# Tuning an antibody Fv against a Micrococcales BON domain-containing protein

Target, a BON domain-containing protein from Micrococcales (possibly one domain of it): MLNETYEIVIRGTLSPAVLGAFPGFDVTEVEDGFTHLVGTVPDQARLHGLLDTVASLNIELVSVNPRSPDATRTDQHQSTRREET

Starting Fv: VH: DVQLQESGPSLVKPSQTLSLTCSVTGDSVTNHNNSWIRKFPGNRLEYMGFVRGDGRPRYNPSLKSRISITRDTSKNQYYLDLNSVTTEDTATYYCANNALKYWGQGTLVTVSA VL: DIVLTQSPATLSVTPGNSVSLSCRASQSVESLLHWYQQKSHESPRLLIKYAELRESGIPSRFSGSGSGTDFTLSINSVETEDFGMYFCQQAYKQPSTFGGGTKLEIK

Here is the predicted structure of the unmutated complex.
């Protein structure tokens, strides 16, 4: 399993300092007090490290979902690599 | 090595539909929001809207009745359709994605009789 | 819509000097403010995201600061390749909007 794209939703907003600690993730949407971040990670260990950072900063995590879980999926997913739910 | 490239007509007549294609290489259109931005004469930029990787669009309300942004995952392309154009739609049109990190080189579209 | 007002409209500078460009928002955008450079006949280039985070490959002479409504792009020791247009963009409230730009030109 190589690079996978995830959407992370948190309640509230993140400072630039915290956003800088999430390399490869960018804010894609702020809606109704929720912040949506999208980015890629190379493996599950990196994803777990990011989630540990969220928890250590007492940030309310709303959801974590693969946005493009496609190495094993149909023509809606163009990548030949995957990961996912 | 993400690259975006606009294609389409450079001249469109008033009342017609302006149709542009953005071809994406080096990444999948399903991974990020895929946007259209235009620059009018005089350097004014307008964010026209985007389509999510899952196909759901979001449009600038000023264009809502005239704009459609769609994508085709099998071709790794996304599209702009702007209906009922006037000379005020003359601009350089850019596609951009991934929170506007990557941009196409832009294509000038002139709306003239 | 959130209006971004950039000033000055034009800034003439001798290479080697430092400058600051202003972007002011009509309401708070928190830190969701980005800066772009656009040279003649080129596409915009992302310089700074989230008010202060320099994008990969951007020289360290570029820096950003601010939050809420008042933002600054600073260029320390301007080089000849820095001349062109500079735009700010807010990504806090839809529709996303851009400032009117500042032209940085050689004195």
């Amino acid at each position: 399993m190589l690079n996978e794209t995830y959407e992370i939703v948190i309640r509230g907003t993140l400072s630039p300092a915290v956003l800088g600690a999430f390399p490869g993730f960018d804010v894609t949407e702020v809606e109704d007090g929720f912040t949506h971040l999208v980015g890629t990670v190379p493996d599950q260990a990196r994803l777990h490290g990011l989630l540990d950072t969220v928890a250590s900063l007492n940030i309310e995590l709303v959801s974590v979902n693969p946005r493009s879980p496609d190495a094993t999926r149909t023509d809606q997913h163009q990548s030949t690599r995957r990961e996912e739910t | 090595d993400v690259q975006l490239q606009e294609s389409g007509p450079s001249l469109v007549k008033p009342s017609q539909t302006l149709s542009l294609t953005c071809s994406v290489t080096g990444d999948s259109v399903t991974n990020h929001n895929n946007s259209w931005i235009r620059k009018f004469p005089g350097n004014r930029l307008e964010y026209m809207g985007f389509v999510r990787g899952d196909g759901r669009p979001r449009y600038n309300p000023s264009l809502k009745s005239r704009i459609s942004i769609t994508r085709d995952t099998s071709k790794n392309q996304y599209y702009l359709d702007l209906n009922s154009v006037t000379t005020e739609d003359t601009a350089t049109y850019y596609c951009a994605n991934n929170a506007l990190k990557y941009w196409g080189q832009g294509t000038l579209v002139t709306v003239s009789a | 819509d959130i209006v971004l007002t950039q000033s000055p409209a034009t800034l003439s500078v001798t290479p080697g000097n430092s400058v600051s460009l202003s972007c002011r928002a009509s309401q708070s955008v928190e830190s969701l403010l980005h800066w772009y450079q656009q040279k003649s006949h080129e596409s915009p280039r992302l310089l700074i995201k989230y008010a202060e985070l320099r994008e990969s490959g951007i020289p360290s002479r570029f820096s950003g600061s601010g939050s809420g409504t008042d933002f600054t792009l600073s260029i320390n020791s301007v080089e000849t390749e820095d001349f062109g247009m500079y735009f700010c963009q807010q990504a806090y409230k839809q529709p996303s909007t851009f400032g009117g730009g500042t032209k940085l030109e050689i004195k």

Heavy- and light-chain residues carry H: and L:, and target residues have no prefix. Numbering is sequential along each chain, not an antibody scheme. All structures and binding changes here are computed by modelling the interface, not measured.

The site centres on a strand running from D26 to E31, beside a helix carrying P16 and L19. L:L32, L:Y50 and L:L53 cover the greasy patch formed by P16, L19, V27 and V30. Among the strand's acids, D26 pairs with L:K49, while E29 and E31 pair with H:R58. The starting Fv is our first working design.

## CDR-H2 and the light-chain loops

Round 1 tries H:R52Y, H:N98D and L:L53E, and here's what they do: predicted affinity drops sharply. H:R52 starts out near the like-charged R67, so replacing it looks reasonable. But the other swaps put acids beside D26 and against nonpolar P16 and L19, which may cost much more. The variant has no reliable placement, so its contacts can't be read.

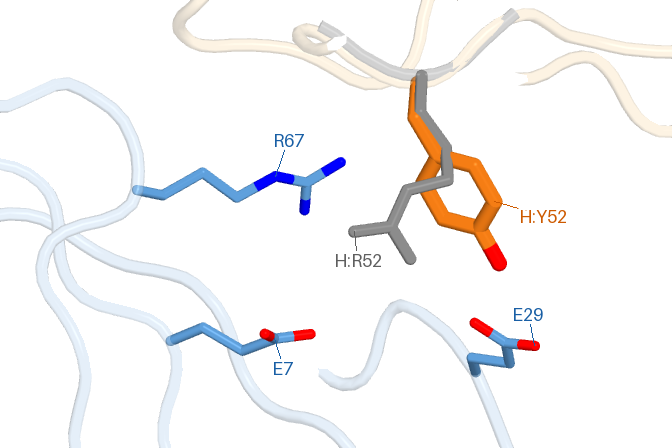
H:R52Y near E7, E29 and R67, with the old side chain gray, the new one orange and target residues blue. Each close-up shows one of several predicted models, with close polar atoms joined by dashes; some don't hold up in repeat predictions, and the text doesn't count them.

In round 2, the binder with H:G53K and L:Y92M should bind far less avidly than the working design. The original residues only graze R67 and V30, respectively, and the variant finds no dependable pose. Lysine next to R67 could be repelled, though the methionine may also contribute.

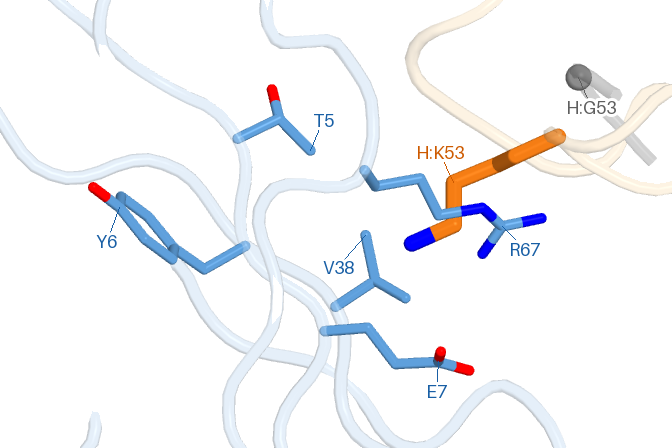
H:G53K beside T5, E7, V38 and R67.

Under round 3's H:S28T, L:L32D and L:Y92L, the modelled interface becomes much weaker, and its geometry is uncertain. H:S28 has no stable contact to lose, and L:Y92 only brushes V30. My suspect is L:L32D, since it trades a leucine resting on V27 and V30 for a charge that is costly to bury.

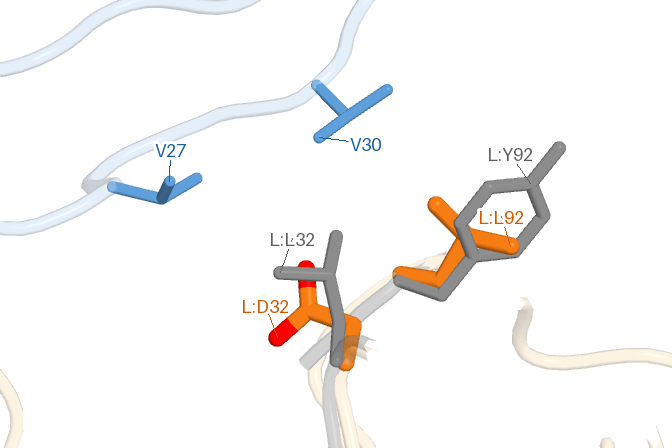
L:L32D and L:Y92L with V27 and V30.

## The patch around P16, L19 and V27

Round 4 pairs H:N33H with L:Y50F, and the binding call is a large predicted loss, with no trustworthy pose. H:N33 only skims T28 and R67. L:Y50, however, lies against L19 and V27 and hydrogen-bonds to D26 and the V27 backbone. Phenylalanine keeps the ring but lacks the hydroxyl, a plausible reason for the drop.

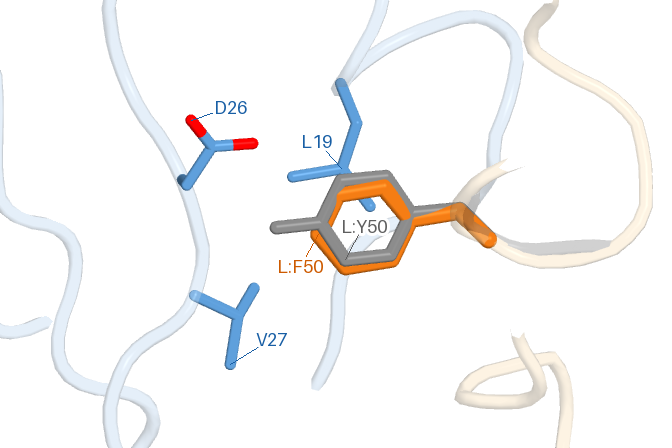
L:Y50F with L19, D26 and V27.

Round 5 brings L:L32K and L:L53G, which cut predicted affinity steeply. Lysine puts a charge where leucine covered V27 and V30, and glycine removes the side chain covering P16 and L19. The model can't settle this variant, and either swap could be responsible.

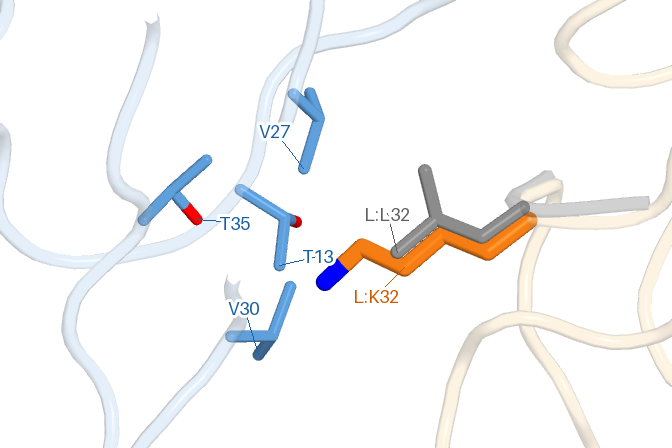
L:L32K near T13, V27 and V30.

With round 6's L:L32P and L:L53W, the binder is expected to hold the target far less tightly. Both replacements are nonpolar, yet no convincing complex forms. Proline may distort CDR-L1, and tryptophan may fit poorly against the helix, so shape probably matters along with greasiness.

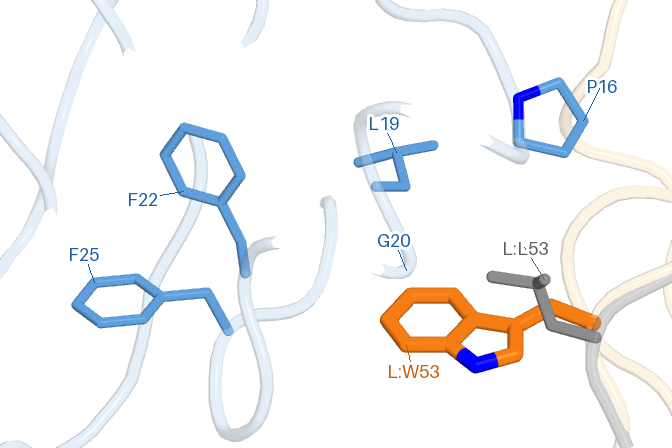
L:L53W beside P16, L19 and G20.

## Heavy-chain loops and the light-chain core

Under H:H32N and L:S96P in round 7, the predicted interface becomes weaker, and the pose is unreliable. Neither original residue holds a lasting contact, so contacts don't explain this one. A change in loop shape is possible.

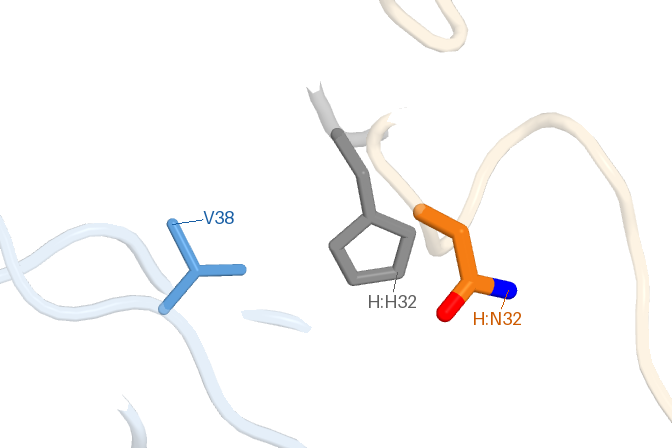
H:H32N near V38.

For round 8, H:R52Q with L:L53F, the computed call is much weaker binding. Glutamine removes the positive charge near R67, while phenylalanine replaces the leucine on P16 and L19 with a rigid ring. With no credible pose, I can't tell whether the arginine is missed or the ring fits badly.

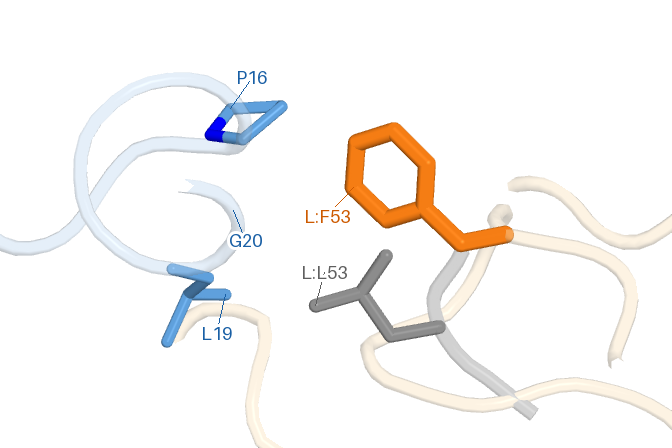
L:L53F with P16, L19 and G20.

Here's what round 9's H:N31D, H:A99V and L:Y50F do: they lower predicted affinity a lot and leave the placement unresolved. H:N31 only grazes T5 and V38, while H:A99 sits against D26, where valine may be too bulky. The tyrosine hydroxyl is gone again too, so D26 could be disturbed from both chains.

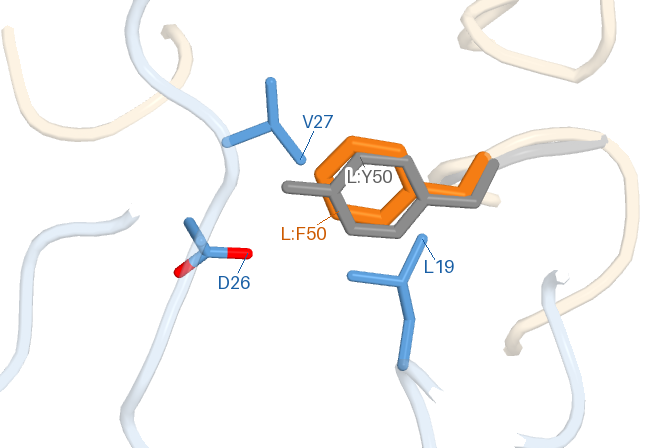
L:Y50F against L19, D26 and V27.

The round 10 binder, with L:Y50M and L:L53V, should bind much less avidly than the working design. Methionine can't reproduce the tyrosine's hydrogen bonds, and valine has less reach toward P16 and L19 than leucine. Those are chemical guesses, as the modelled pose is unreliable.

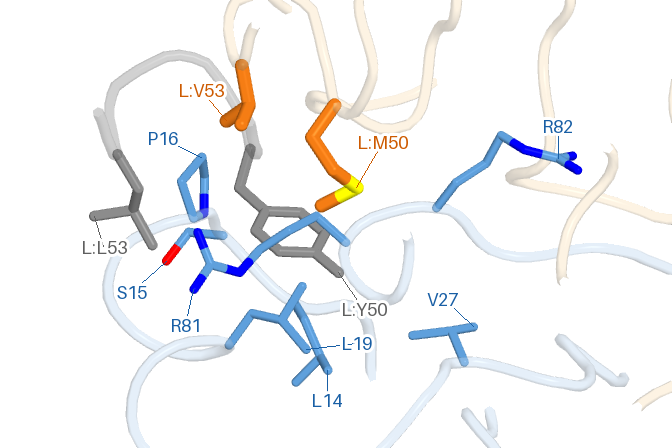
L:Y50M and L:L53V near P16, L19 and V27.

Under round 11's H:A99Q, L:L32V and L:L53I, the interface is predicted to weaken greatly, with no well-defined docking. Glutamine may crowd D26. The other swaps look mild, but both branch closer to the backbone than leucine does, which could spoil the fit on V27 and V30 or on the helix.

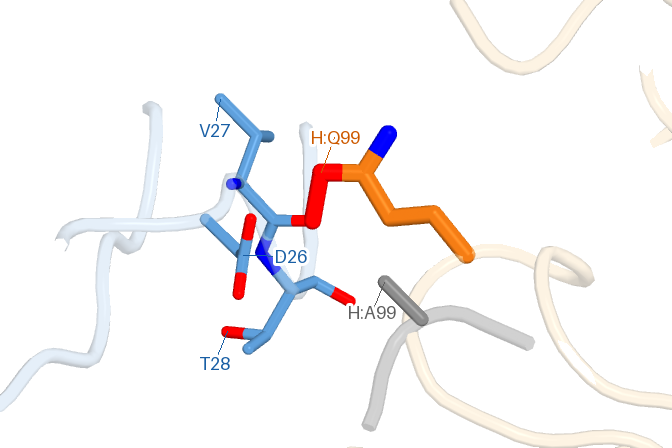
H:A99Q beside D26, V27 and T28.

Round 12 combines H:R52E, L:L32I and L:Y50V, and the call is another large predicted loss. Glutamate could attract R67, but it also adds an acid near E29. Isoleucine reshapes the contact with the target's valines, and valine gives up the tyrosine's ring and hydroxyl. No firm pose emerges to separate these effects.

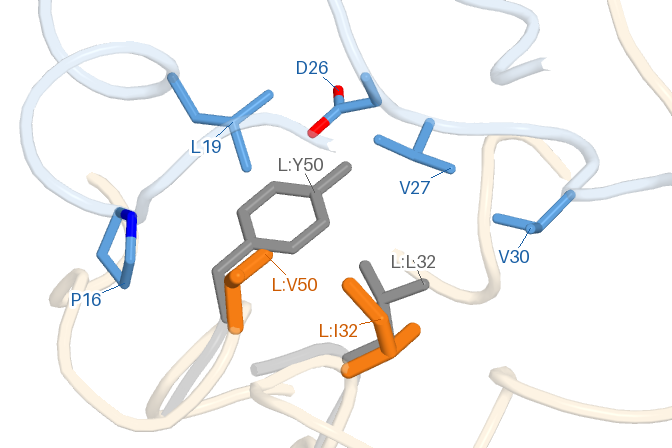
L:Y50V and L:L32I with L19, D26, V27 and V30.

## CDR-L3 and the central strand

Round 13 tries H:D54S and L:Y92L, and together they raise predicted affinity. Leucine nestles against V30, which tyrosine only brushed, while H:54 makes no sustained contact before or after. The pose shifts: H:N31 settles onto T5, H:N33 hydrogen-bonds to the T28 backbone, and H:R52 no longer sits close to R67, though H:R58 loses its salt bridge to E29.

The leucine is the likelier contributor, but it isn't tested alone. Its presence in round 3 suggests that the trouble there came from its companions. Both swaps join the working design.

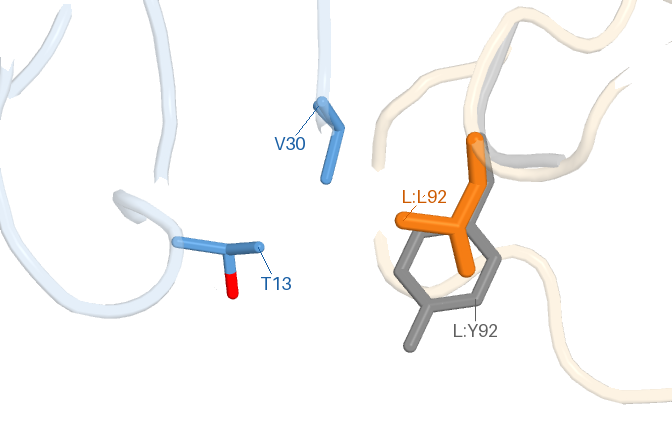
L:Y92L with T13 and V30.

With H:N33H and L:A91L in round 14, the binder should bind more avidly than that new working design. Histidine gives up the backbone hydrogen bond to T28, instead lying against T28 and hydrogen-bonding to E29. L:A91 hardly reached V30, whereas the longer leucine covers V27, which L:L32 lets go of as the pose moves.

Both larger side chains seem to fill space along the strand. H:N33H also appeared in round 4, on a different background, which adds to the suspicion of L:Y50F there. Both swaps carry forward.

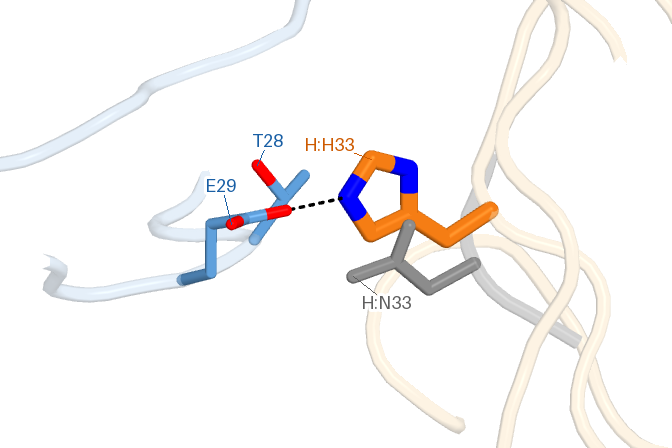
H:N33H with T28 and E29.

## CDR-H2 and the neighbouring strands

Under round 15's H:G53F, H:R56S and L:S96D, the modelled interface becomes stronger. Where glycine only grazed R67, phenylalanine lies across T5, E7, V38 and R67. Neither H:56 nor L:96 has a persistent contact before or after. The pose adjusts again, bringing H:F50 against E29 and H:R71 into a salt bridge with D75, at the cost of H:N31's packing on T5 and H:H33's hydrogen bond to E29.

The ring probably helps by covering valine and the nonpolar parts of the polar side chains, without the charge that lysine brought in round 2. It can't take sole credit, and all three swaps are kept.

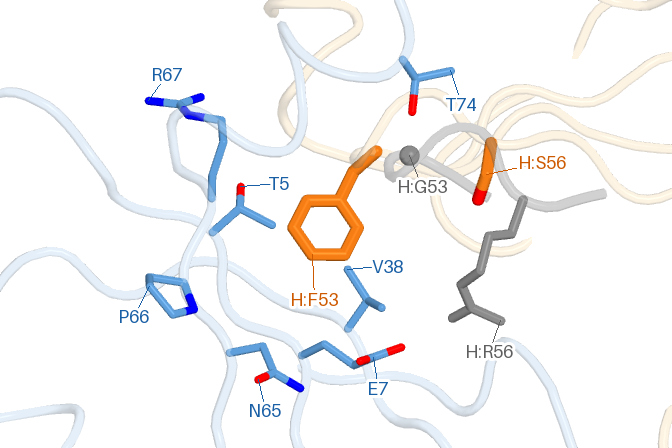
H:G53F and H:R56S near T5, E7, V38 and R67.

Round 16 tests H:F50I, L:Y50K and L:L91F, and predicted binding falls far below the working design's. Isoleucine removes the ring resting on E29, and phenylalanine may overfill the leucine's place on V27. Lysine could in principle pair with D26, but it sacrifices an aromatic face that now covers P16, L19 and V27. The variant has no reliable pose, and these swaps are dropped.

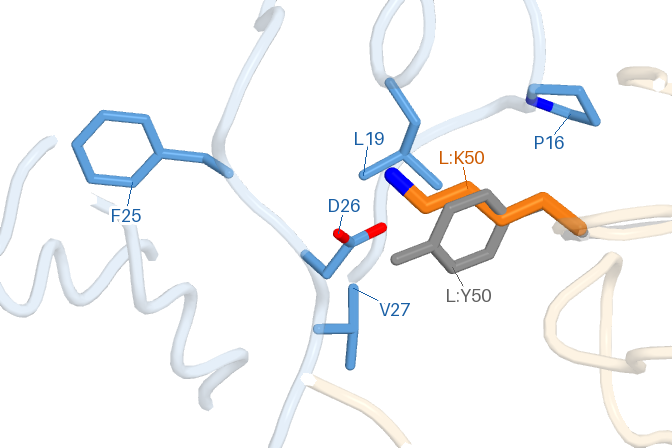
L:Y50K with P16, L19, D26 and V27.

## The whole interface

The best design is the one from round 15: VH: DVQLQESGPSLVKPSQTLSLTCSVTGDSVTNHHNSWIRKFPGNRLEYMGFVRFSGSPRYNPSLKSRISITRDTSKNQYYLDLNSVTTEDTATYYCANNALKYWGQGTLVTVSA VL: DIVLTQSPATLSVTPGNSVSLSCRASQSVESLLHWYQQKSHESPRLLIKYAELRESGIPSRFSGSGSGTDFTLSINSVETEDFGMYFCQQLLKQPDTFGGGTKLEIK

It carries H:N33H, H:G53F, H:D54S, H:R56S, L:A91L, L:Y92L and L:S96D. Its interface is modelled with confidence, and it is predicted to bind far better than the start.

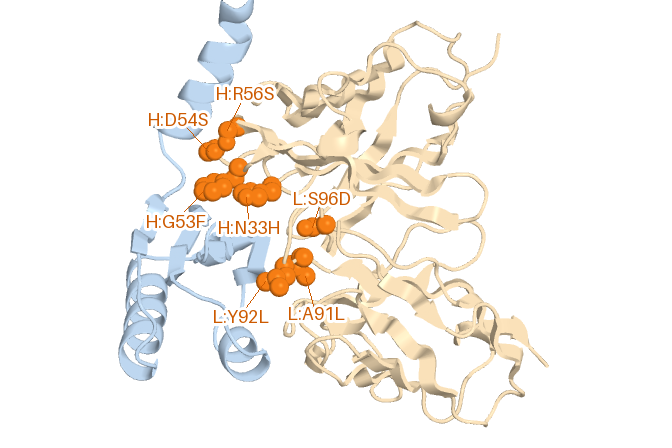
The final complex, with the target pale blue, the binder pale orange and side chains that differ from the start as orange spheres.

The predictions favor a light chain that covers the nonpolar patch closely. That means tyrosine at L:50, offering a ring to P16, L19 and V27 and hydrogen bonds to D26 and the V27 backbone. Around it go leucines: L:53 on the helix, L:91 on V27 and L:92 on V30. Keep L:L32 as well, and a small residue at H:99 beside D26.

On the heavy chain, they favor histidine at H:33 against T28, phenylalanine at H:50 against E29, and phenylalanine at H:53 over T5, E7, V38 and R67. Small polar residues finish that edge, with H:T30 and H:N31 hydrogen-bonding to R67 and H:N31 also to T5. The target's acids call for basic partners. In the final model, L:K49 pairs with D26, H:R52 with E29, H:R58 with E29 and E31, and H:R71 with D75.

Avoid charges on the greasy patch, lysine at H:53 beside R67, and losing the L:Y50 hydroxyl. Every variant altering L:L32, L:Y50, L:L53 or H:R52 is predicted to bind much worse, although each also carries other swaps. The predicted gains all come in rounds that leave those positions alone and reshape a side chain that was only grazing the target.